# Mutating a minibinder against a Bifidobacterium 8-oxo-dGTP diphosphatase

The target is 8-oxo-dGTP diphosphatase from Bifidobacterium, a type of enzyme that hydrolyzes an oxidized nucleotide before it can enter DNA.

Target sequence: MDSHAKIINVVGAAIVRDGAVLCAQRGPGKSLAGYWEFPGGKIEPYETARQALHREIEEELLCEIEVADEVCTSEYAYDFGTVRLITFICHLINGMPRLTEHTDIRWLDPSAMPQLNWAPVDRTAVGIIAGMRFLTQTTSDTSGEPSRS

The site lies where a strand meets a helix, and the binder is a 74-residue minibinder that faces it with two helices.

Starting binder sequence: NEEKEKRIASILKRIEGLMQFAELVRKEMAEAAASEEKSEEEKEKARREHLQDLRNVFGALRNFENRLEEVLSQ

Predicted complex (target, then binder):
């Protein structure tokens, strides 16, 4: 029986606030400890992906989010199993994220996100979000065209 | 009409970011292959990991193509 290979269905939240995205560092004692990820967790049999994400963020960050558009679905075969990750854009509704399980959290401009050491399965979503540039450098001090001249 | 154009532009921006990621993966593959510090086993592991990245790139592109098709069929 070859069912020992297991697919682990996971959700992750790219929480956007004021043009920055929340990045979280995995805590000690877990696989990939010290790597960065979008916070989230496993989908339980009784919930949808969106329900799982809402629950996980309340548990892990003690805040409430609105789950918006899917960024992508990505897979990665680790030694412990294949992780299938669905990443969603999310918006903060209530509260501010607080550390409970993660070692660190950071709000980063999308263009700076790739500098972190991301877990492999998260890399695709990071690339998509970083390239979106919905807070493009065109807002950088408006010094390119003087409006008074 | 203008809403349709904004949706297309948004999808194209996602594709642009995805292509920049694919270029990063290509560079990492080249660096791993040329490394004199990595063992052959480490190079093979890197190759498998980068192939996973590329498979995810193709999956995302397919999804973006489907979204574009939906927009254009309105």

The target's strand side runs from Asp69 to Tyr76, and its helix from Pro120 to Met132. All structures here are predicted, and every verdict on binding is calculated from them, not measured. Each design is made from the best so far, called the template, and compared with it.

## Glutamine in place of Arg7, glycine in place of Leu18

What happens when these two side chains on the binder's first helix shrink? Predicted affinity is higher, and this design becomes the template.

Position 7 has no lasting target contact either way. Leu18 rested against the target's Ile128, which glycine only grazes. The binder's Arg14 leaves Ile128 and forms a salt bridge with the target's Asp69, while the binder's Phe64 gains contact with the target's Val71. Removing bulk may let the helices settle differently, but neither mutation is tested alone.

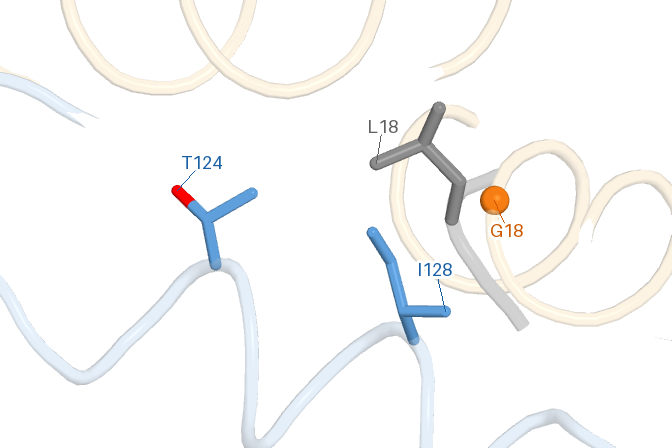
Glycine in place of Leu18 near the target's Thr124 and Ile128, with the old side chain gray, the new one orange and target residues blue. These views use one predicted model apiece and draw its polar contacts as dashes; the discussion ignores those that don't recur across predictions.

## Tyrosine in place of Val57, leucine in place of Phe64

How does the second helix take gaining one aromatic ring and losing another? The design is far less likely to bind, by the model.

In the template, Val57 just brushes the target's Thr124, and Phe64 lies against the target's Val71 and Ile128. The variant has no reliable pose, so its contacts are unknown. Tyrosine may crowd the interface, or leucine may cover too little of it.

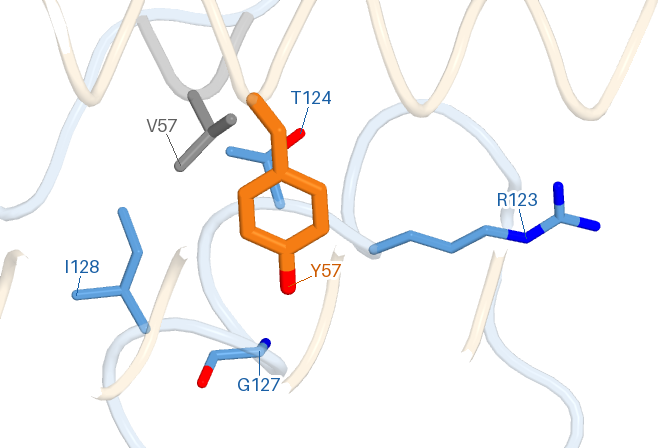
Tyrosine in place of Val57, with the target's Arg123, Thr124, Gly127 and Ile128.

## Asparagine in place of Ser10

Does a longer polar side chain on the first helix matter? Predicted affinity is essentially unchanged, and the template stays.

Serine hardly reaches the target's Asp69, whereas asparagine hydrogen-bonds to it. Meanwhile the binder's Arg14 stops packing against Asp69, so one contact may simply offset another.

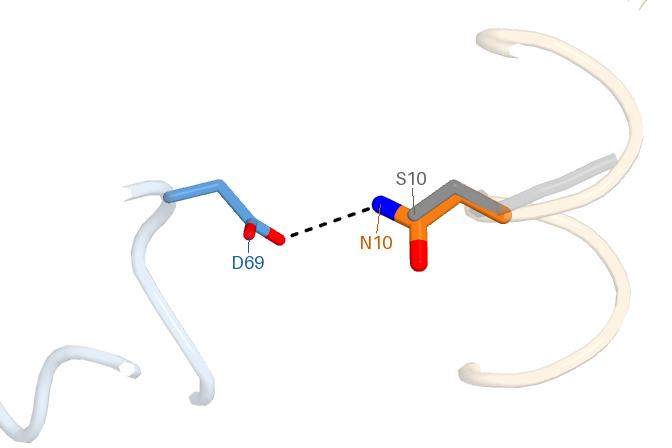
Asparagine in place of Ser10, beside the target's Asp69.

## Lysine in place of Glu16, glutamine in place of Val57

What follows from a charge reversal on the first helix and a polar group on the second? The pair is predicted to destabilize the complex severely.

Glu16 forms a salt bridge with the target's Arg133, which lysine would be expected to repel. Glutamine is longer and more polar than the valine near the target's Thr124. The model cannot place this variant with confidence, and either mutation could be responsible.

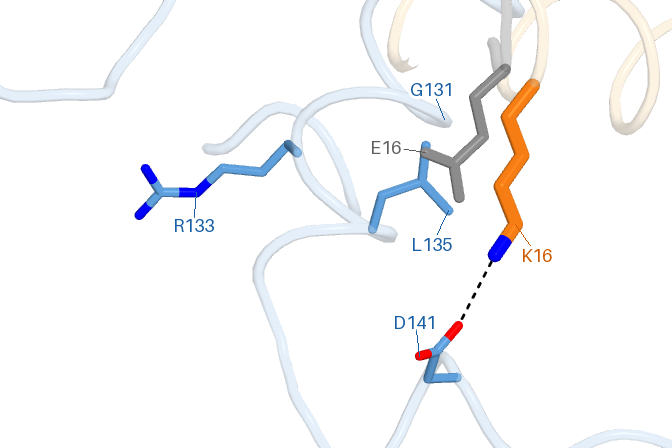
Lysine in place of Glu16, with the target's Gly131, Arg133, Leu135 and Asp141.

## Alanine in place of Glu49, valine in place of Phe64

How do smaller side chains fare at these second-helix positions? They are computed to be unfavorable.

Glu49 packs against the target's Tyr76 and hydrogen-bonds to it, but alanine scarcely reaches the ring. Valine loses Phe64's hold on the target's Val71 and Ile128, and the binder's Arg14 lets go of the target's Asp69. Both positions plausibly need reach, though their shares of the loss cannot be separated.

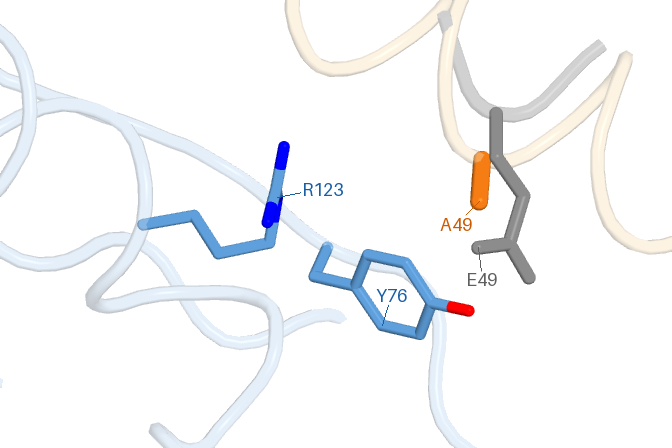
Alanine in place of Glu49, with the target's Tyr76 and Arg123.

## Aspartate in place of Asn56, proline in place of Ala60

What do an acid and a proline do to the second helix? Predicted affinity is much lower.

Asn56 sits against the target's Ser74 and Thr124 and hydrogen-bonds to the backbone of its Glu75. Ala60 lightly touches the target's Cys72 and Ile128. No trustworthy pose emerges for the variant. Proline lacks the backbone NH that a helix needs and may distort it, but the aspartate could also contribute.

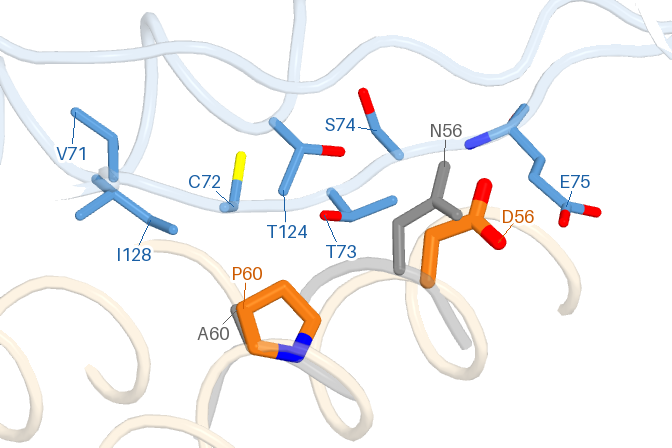
Aspartate in place of Asn56 and proline in place of Ala60, laid onto the template's pose beside the target's Val71 to Glu75, Thr124 and Ile128.

## Glutamate in place of Asp53, tyrosine in place of Asn56

What if two neighbors on the second helix both grow? The combination is computed to be strongly unfavorable.

Asp53's salt bridge with the target's Arg123 gives way to a hydrogen bond from glutamate to the target's Thr124. Tyrosine keeps the bond to the target's Glu75 backbone but no longer packs on Thr124. The binder's Phe21 loses Arg123 and Thr124, and its Glu49 loses the hydrogen bond to the target's Tyr76. The added bulk may disturb a close fit.

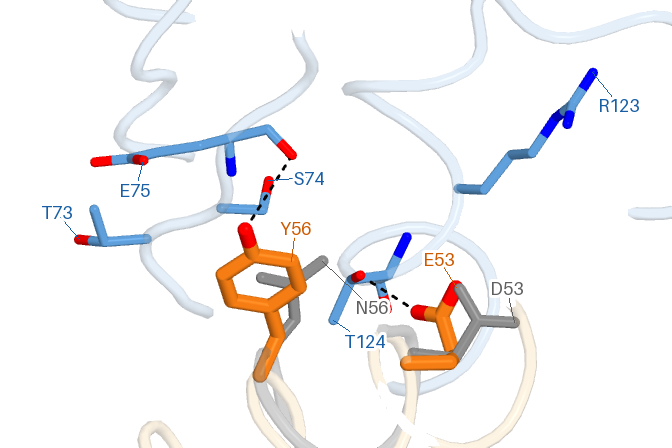
Glutamate in place of Asp53 and tyrosine in place of Asn56, with the target's Thr73, Ser74, Glu75, Arg123 and Thr124.

## Isoleucine in place of Lys13, aspartate in place of Asn56

How does a hydrophobic residue on the first helix combine with an acid on the second? The design is about as likely to bind as the template, by the model, and is not kept.

Isoleucine packs against the target's Met132, which lysine only skimmed, and aspartate retains Asn56's contacts. The binder's Val57 gains the target's Ile128 as its Phe64 loses it. The binder's Phe21 and Gln52 also lose contacts, with the target's Arg123 and Glu75 backbone respectively. Gains and losses may cancel.

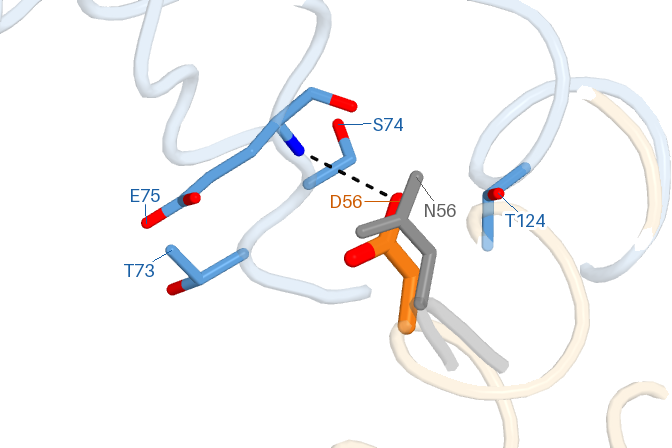
Aspartate in place of Asn56, with the target's Thr73, Ser74, Glu75 and Thr124.

## Methionine in place of Glu49

What comes of trading this second-helix acid for an uncharged side chain of similar length? The mutation is predicted to stabilize the complex, and this design becomes the template.

Methionine gives up the hydrogen bond to the target's Tyr76 but still packs on the ring, and also reaches the target's Pro120 and Arg123. The binder's Asp53 now packs against Arg123 too, while its Arg14 leaves the target's Asp69. A flexible, nonpolar chain seems to suit a surface made of two rings and an arginine's hydrocarbon stem, which alanine would be too short to span.

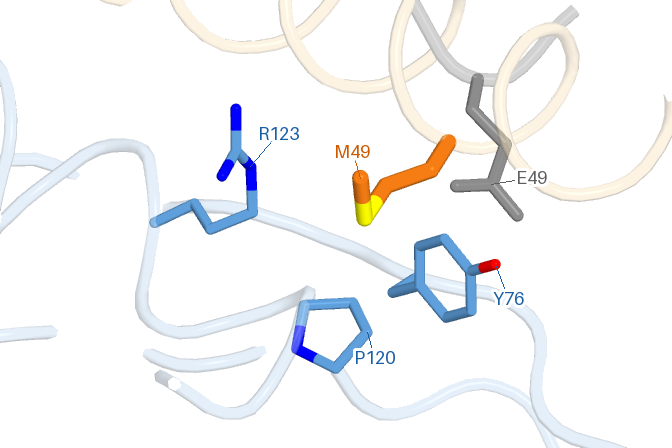
Methionine in place of Glu49, with the target's Tyr76, Pro120 and Arg123.

## Arginine in place of Lys6

Does it matter which positive residue sits early in the first helix? Predicted affinity stays about level, and the template stands.

Neither side chain makes steady contact with the target, and the charge is the same.

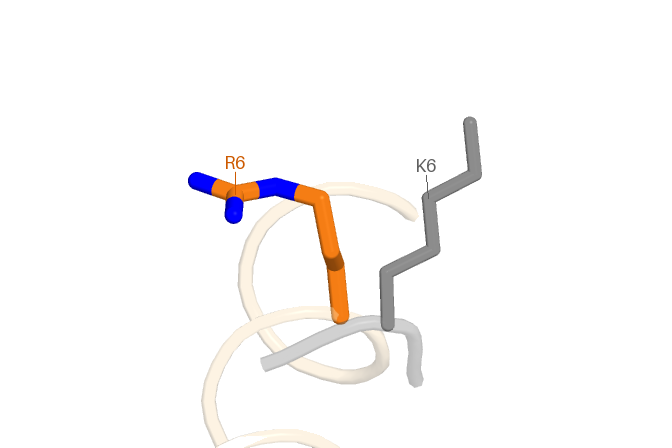
Arginine in place of Lys6, with no target residue close enough to draw.

## Isoleucine in place of Arg55

What about a hydrophobic residue for this charged one on the second helix? The swap is computed to be roughly neutral and is not carried forward.

Neither residue engages the target, so isoleucine has nothing there to pack against.

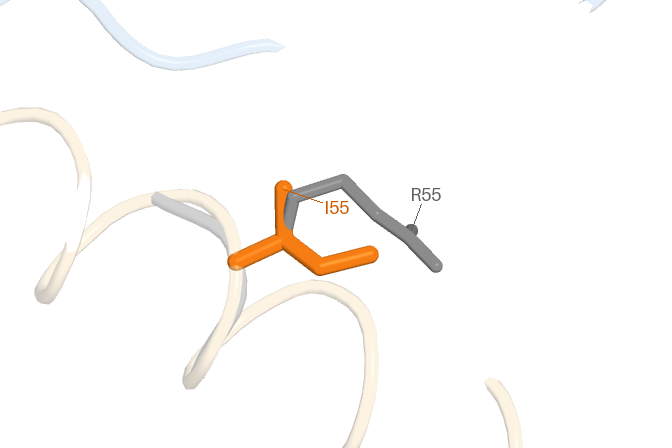
Isoleucine in place of Arg55, with no target residue near enough to show.

## Methionine in place of Arg14, asparagine in place of Gln20

How does the first helix respond to losing a charge and shortening an amide? Predicted affinity hardly moves, so the template is retained.

Methionine loses Arg14's hydrogen bond to the target's Glu70 backbone, keeps contact with its Met132 and adds its Val71. Asparagine hydrogen-bonds to the backbone of the target's Gly131, where glutamine packed, and the binder's Ser10 bonds to the target's Asp69. This region appears to accept either set of contacts.

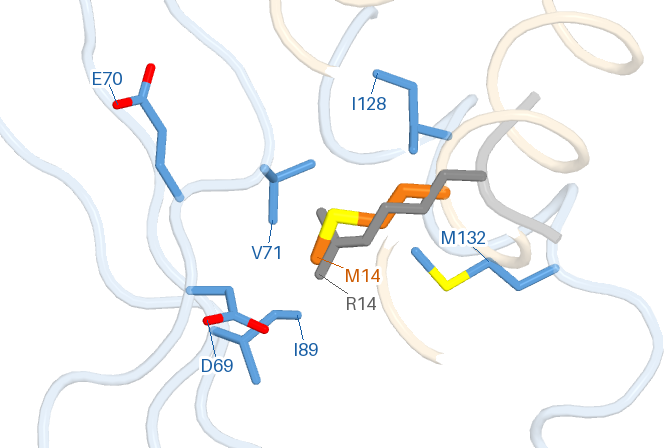
Methionine in place of Arg14, with the target's Asp69, Glu70, Val71, Ile89, Ile128 and Met132.

## Threonine in place of Ser10, aspartate in place of Asn56

What results from an extra methyl group on the first helix and an acid on the second? The design is much less likely to bind, by the model.

Position 10 has no steady target contact before or after. In this template Asn56 also hydrogen-bonds to the target's Thr124, a bond aspartate lacks. The binder's Met49 loses the target's Pro120 and Arg123, and its Arg14 loses the target's Glu70 backbone. New packing by the binder's Val57 and Ala60 apparently does not compensate.

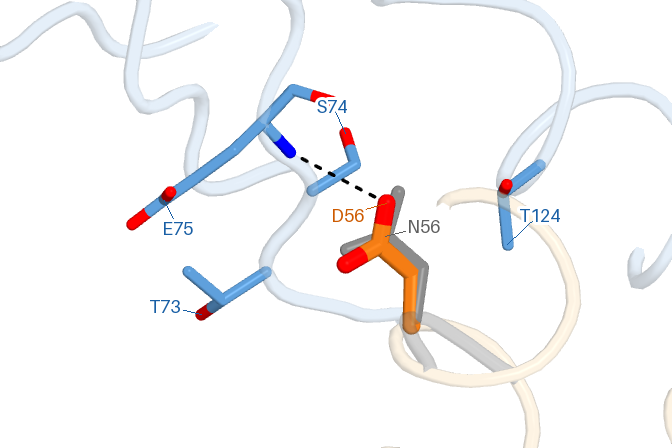
Aspartate in place of Asn56, with the old binder laid onto the new pose beside the target's Thr73, Ser74, Glu75 and Thr124.

## Lysine in place of Arg48, aspartate in place of Asn56

And if the aspartate comes with a conservative swap on its own helix? The pair is predicted to destabilize the complex greatly.

Position 48 stays clear of the target. Aspartate keeps the hydrogen bond to the target's Thr124 but loses the one to its Glu75 backbone. The binder's Met49 slips off the target's Tyr76 and Pro120, and its Phe21 off Arg123, although its Arg14 regains the salt bridge with the target's Asp69.

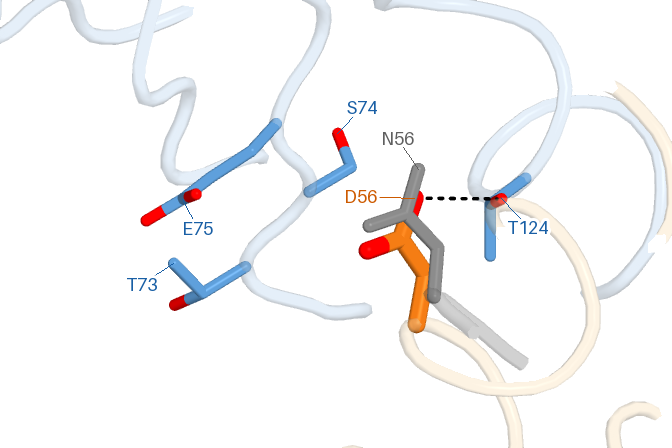
Aspartate in place of Asn56, near the target's Thr73, Ser74, Glu75 and Thr124.

## Aspartate in place of Asn56

What does this mutation do alone? Predicted affinity is far lower, so it could by itself account for the previous two outcomes.

The bond to the target's Glu75 backbone disappears. The binder's Phe21 and Asp53 stop packing on the target's Arg123, and its Gln52 leaves the target's Tyr76, while its Ser10 and Arg14 pick up the target's Asp69.

Asparagine's amide can both donate and accept hydrogen bonds, whereas charged aspartate only accepts them and is costly to bury. That may explain the penalty, but context matters: aspartate was tolerated alongside Ile13 in the earlier template, and the contacts do not settle why.

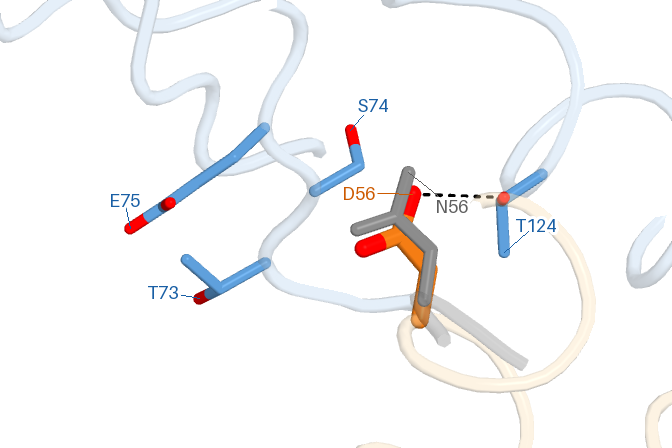
Aspartate in place of Asn56, shown with the target's Thr73, Ser74, Glu75 and Thr124.

## Isoleucine in place of Glu28

How does a hydrophobic residue fare in place of this first-helix acid? It is computed to be unfavorable.

Glu28 forms a salt bridge with the target's Arg123, while isoleucine makes no lasting target contact. The binder's Asp53 also stops packing on Arg123, and its Met49 loses the target's Pro120. The salt bridge may help hold the arginine where neighboring residues can use it.

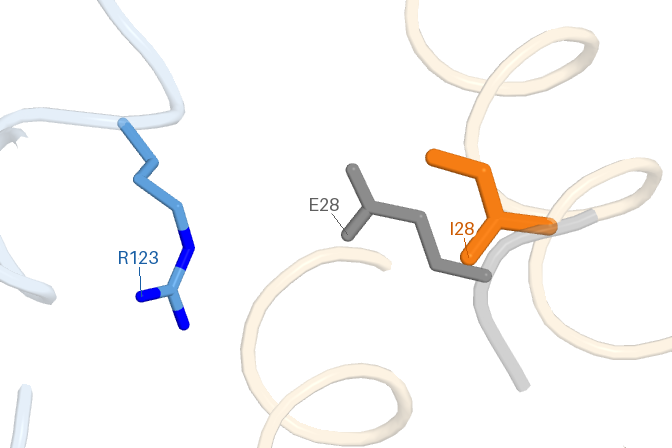
Isoleucine in place of Glu28, with the target's Arg123.

## The resulting design

The best design carries glutamine in place of Arg7, glycine in place of Leu18 and methionine in place of Glu49. Its predicted affinity is far higher than the starting binder's, and its interface is modelled with confidence.

Final binder sequence: NEEKEKQIASILKRIEGGMQFAELVRKEMAEAAASEEKSEEEKEKARRMHLQDLRNVFGALRNFENRLEEVLSQ

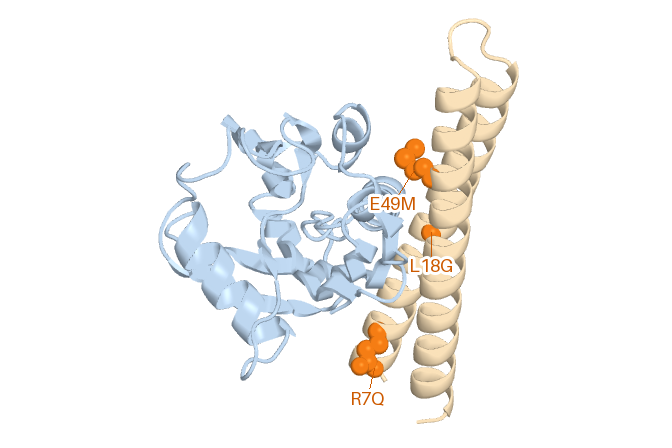
The whole final complex, with the target pale blue, the binder pale orange and the side chains that differ from the start as orange spheres.

## What the predictions favor

Around the target's Arg123, the predictions favor acids at binder positions 28 and 53 for salt bridges, with the ring of Phe21 lying across the target's Arg123, Thr124 and Gly127. Position 49 does best with a long, nonpolar side chain such as methionine, spanning the target's Tyr76, Pro120 and Arg123.

Along the strand, they favor the neutral amides of the binder's Gln52 and Asn56, both bonded to the target's Glu75 backbone, with Asn56 also bonded to the target's Thr124. The binder's Phe64 covers the target's Ile128. Glycine suits binder position 18, at least alongside Gln7, while positions 6, 10, 14, 20 and 55 tolerate some variation.

The clearest mutations to avoid are aspartate at 56 in the Met49 design and removal of the acid at 28. Larger residues at 53, 56 or 57, smaller ones at 49 or 64, lysine at 16 and proline at 60 also appear in designs with lower predicted affinity, though each was tested only with another mutation.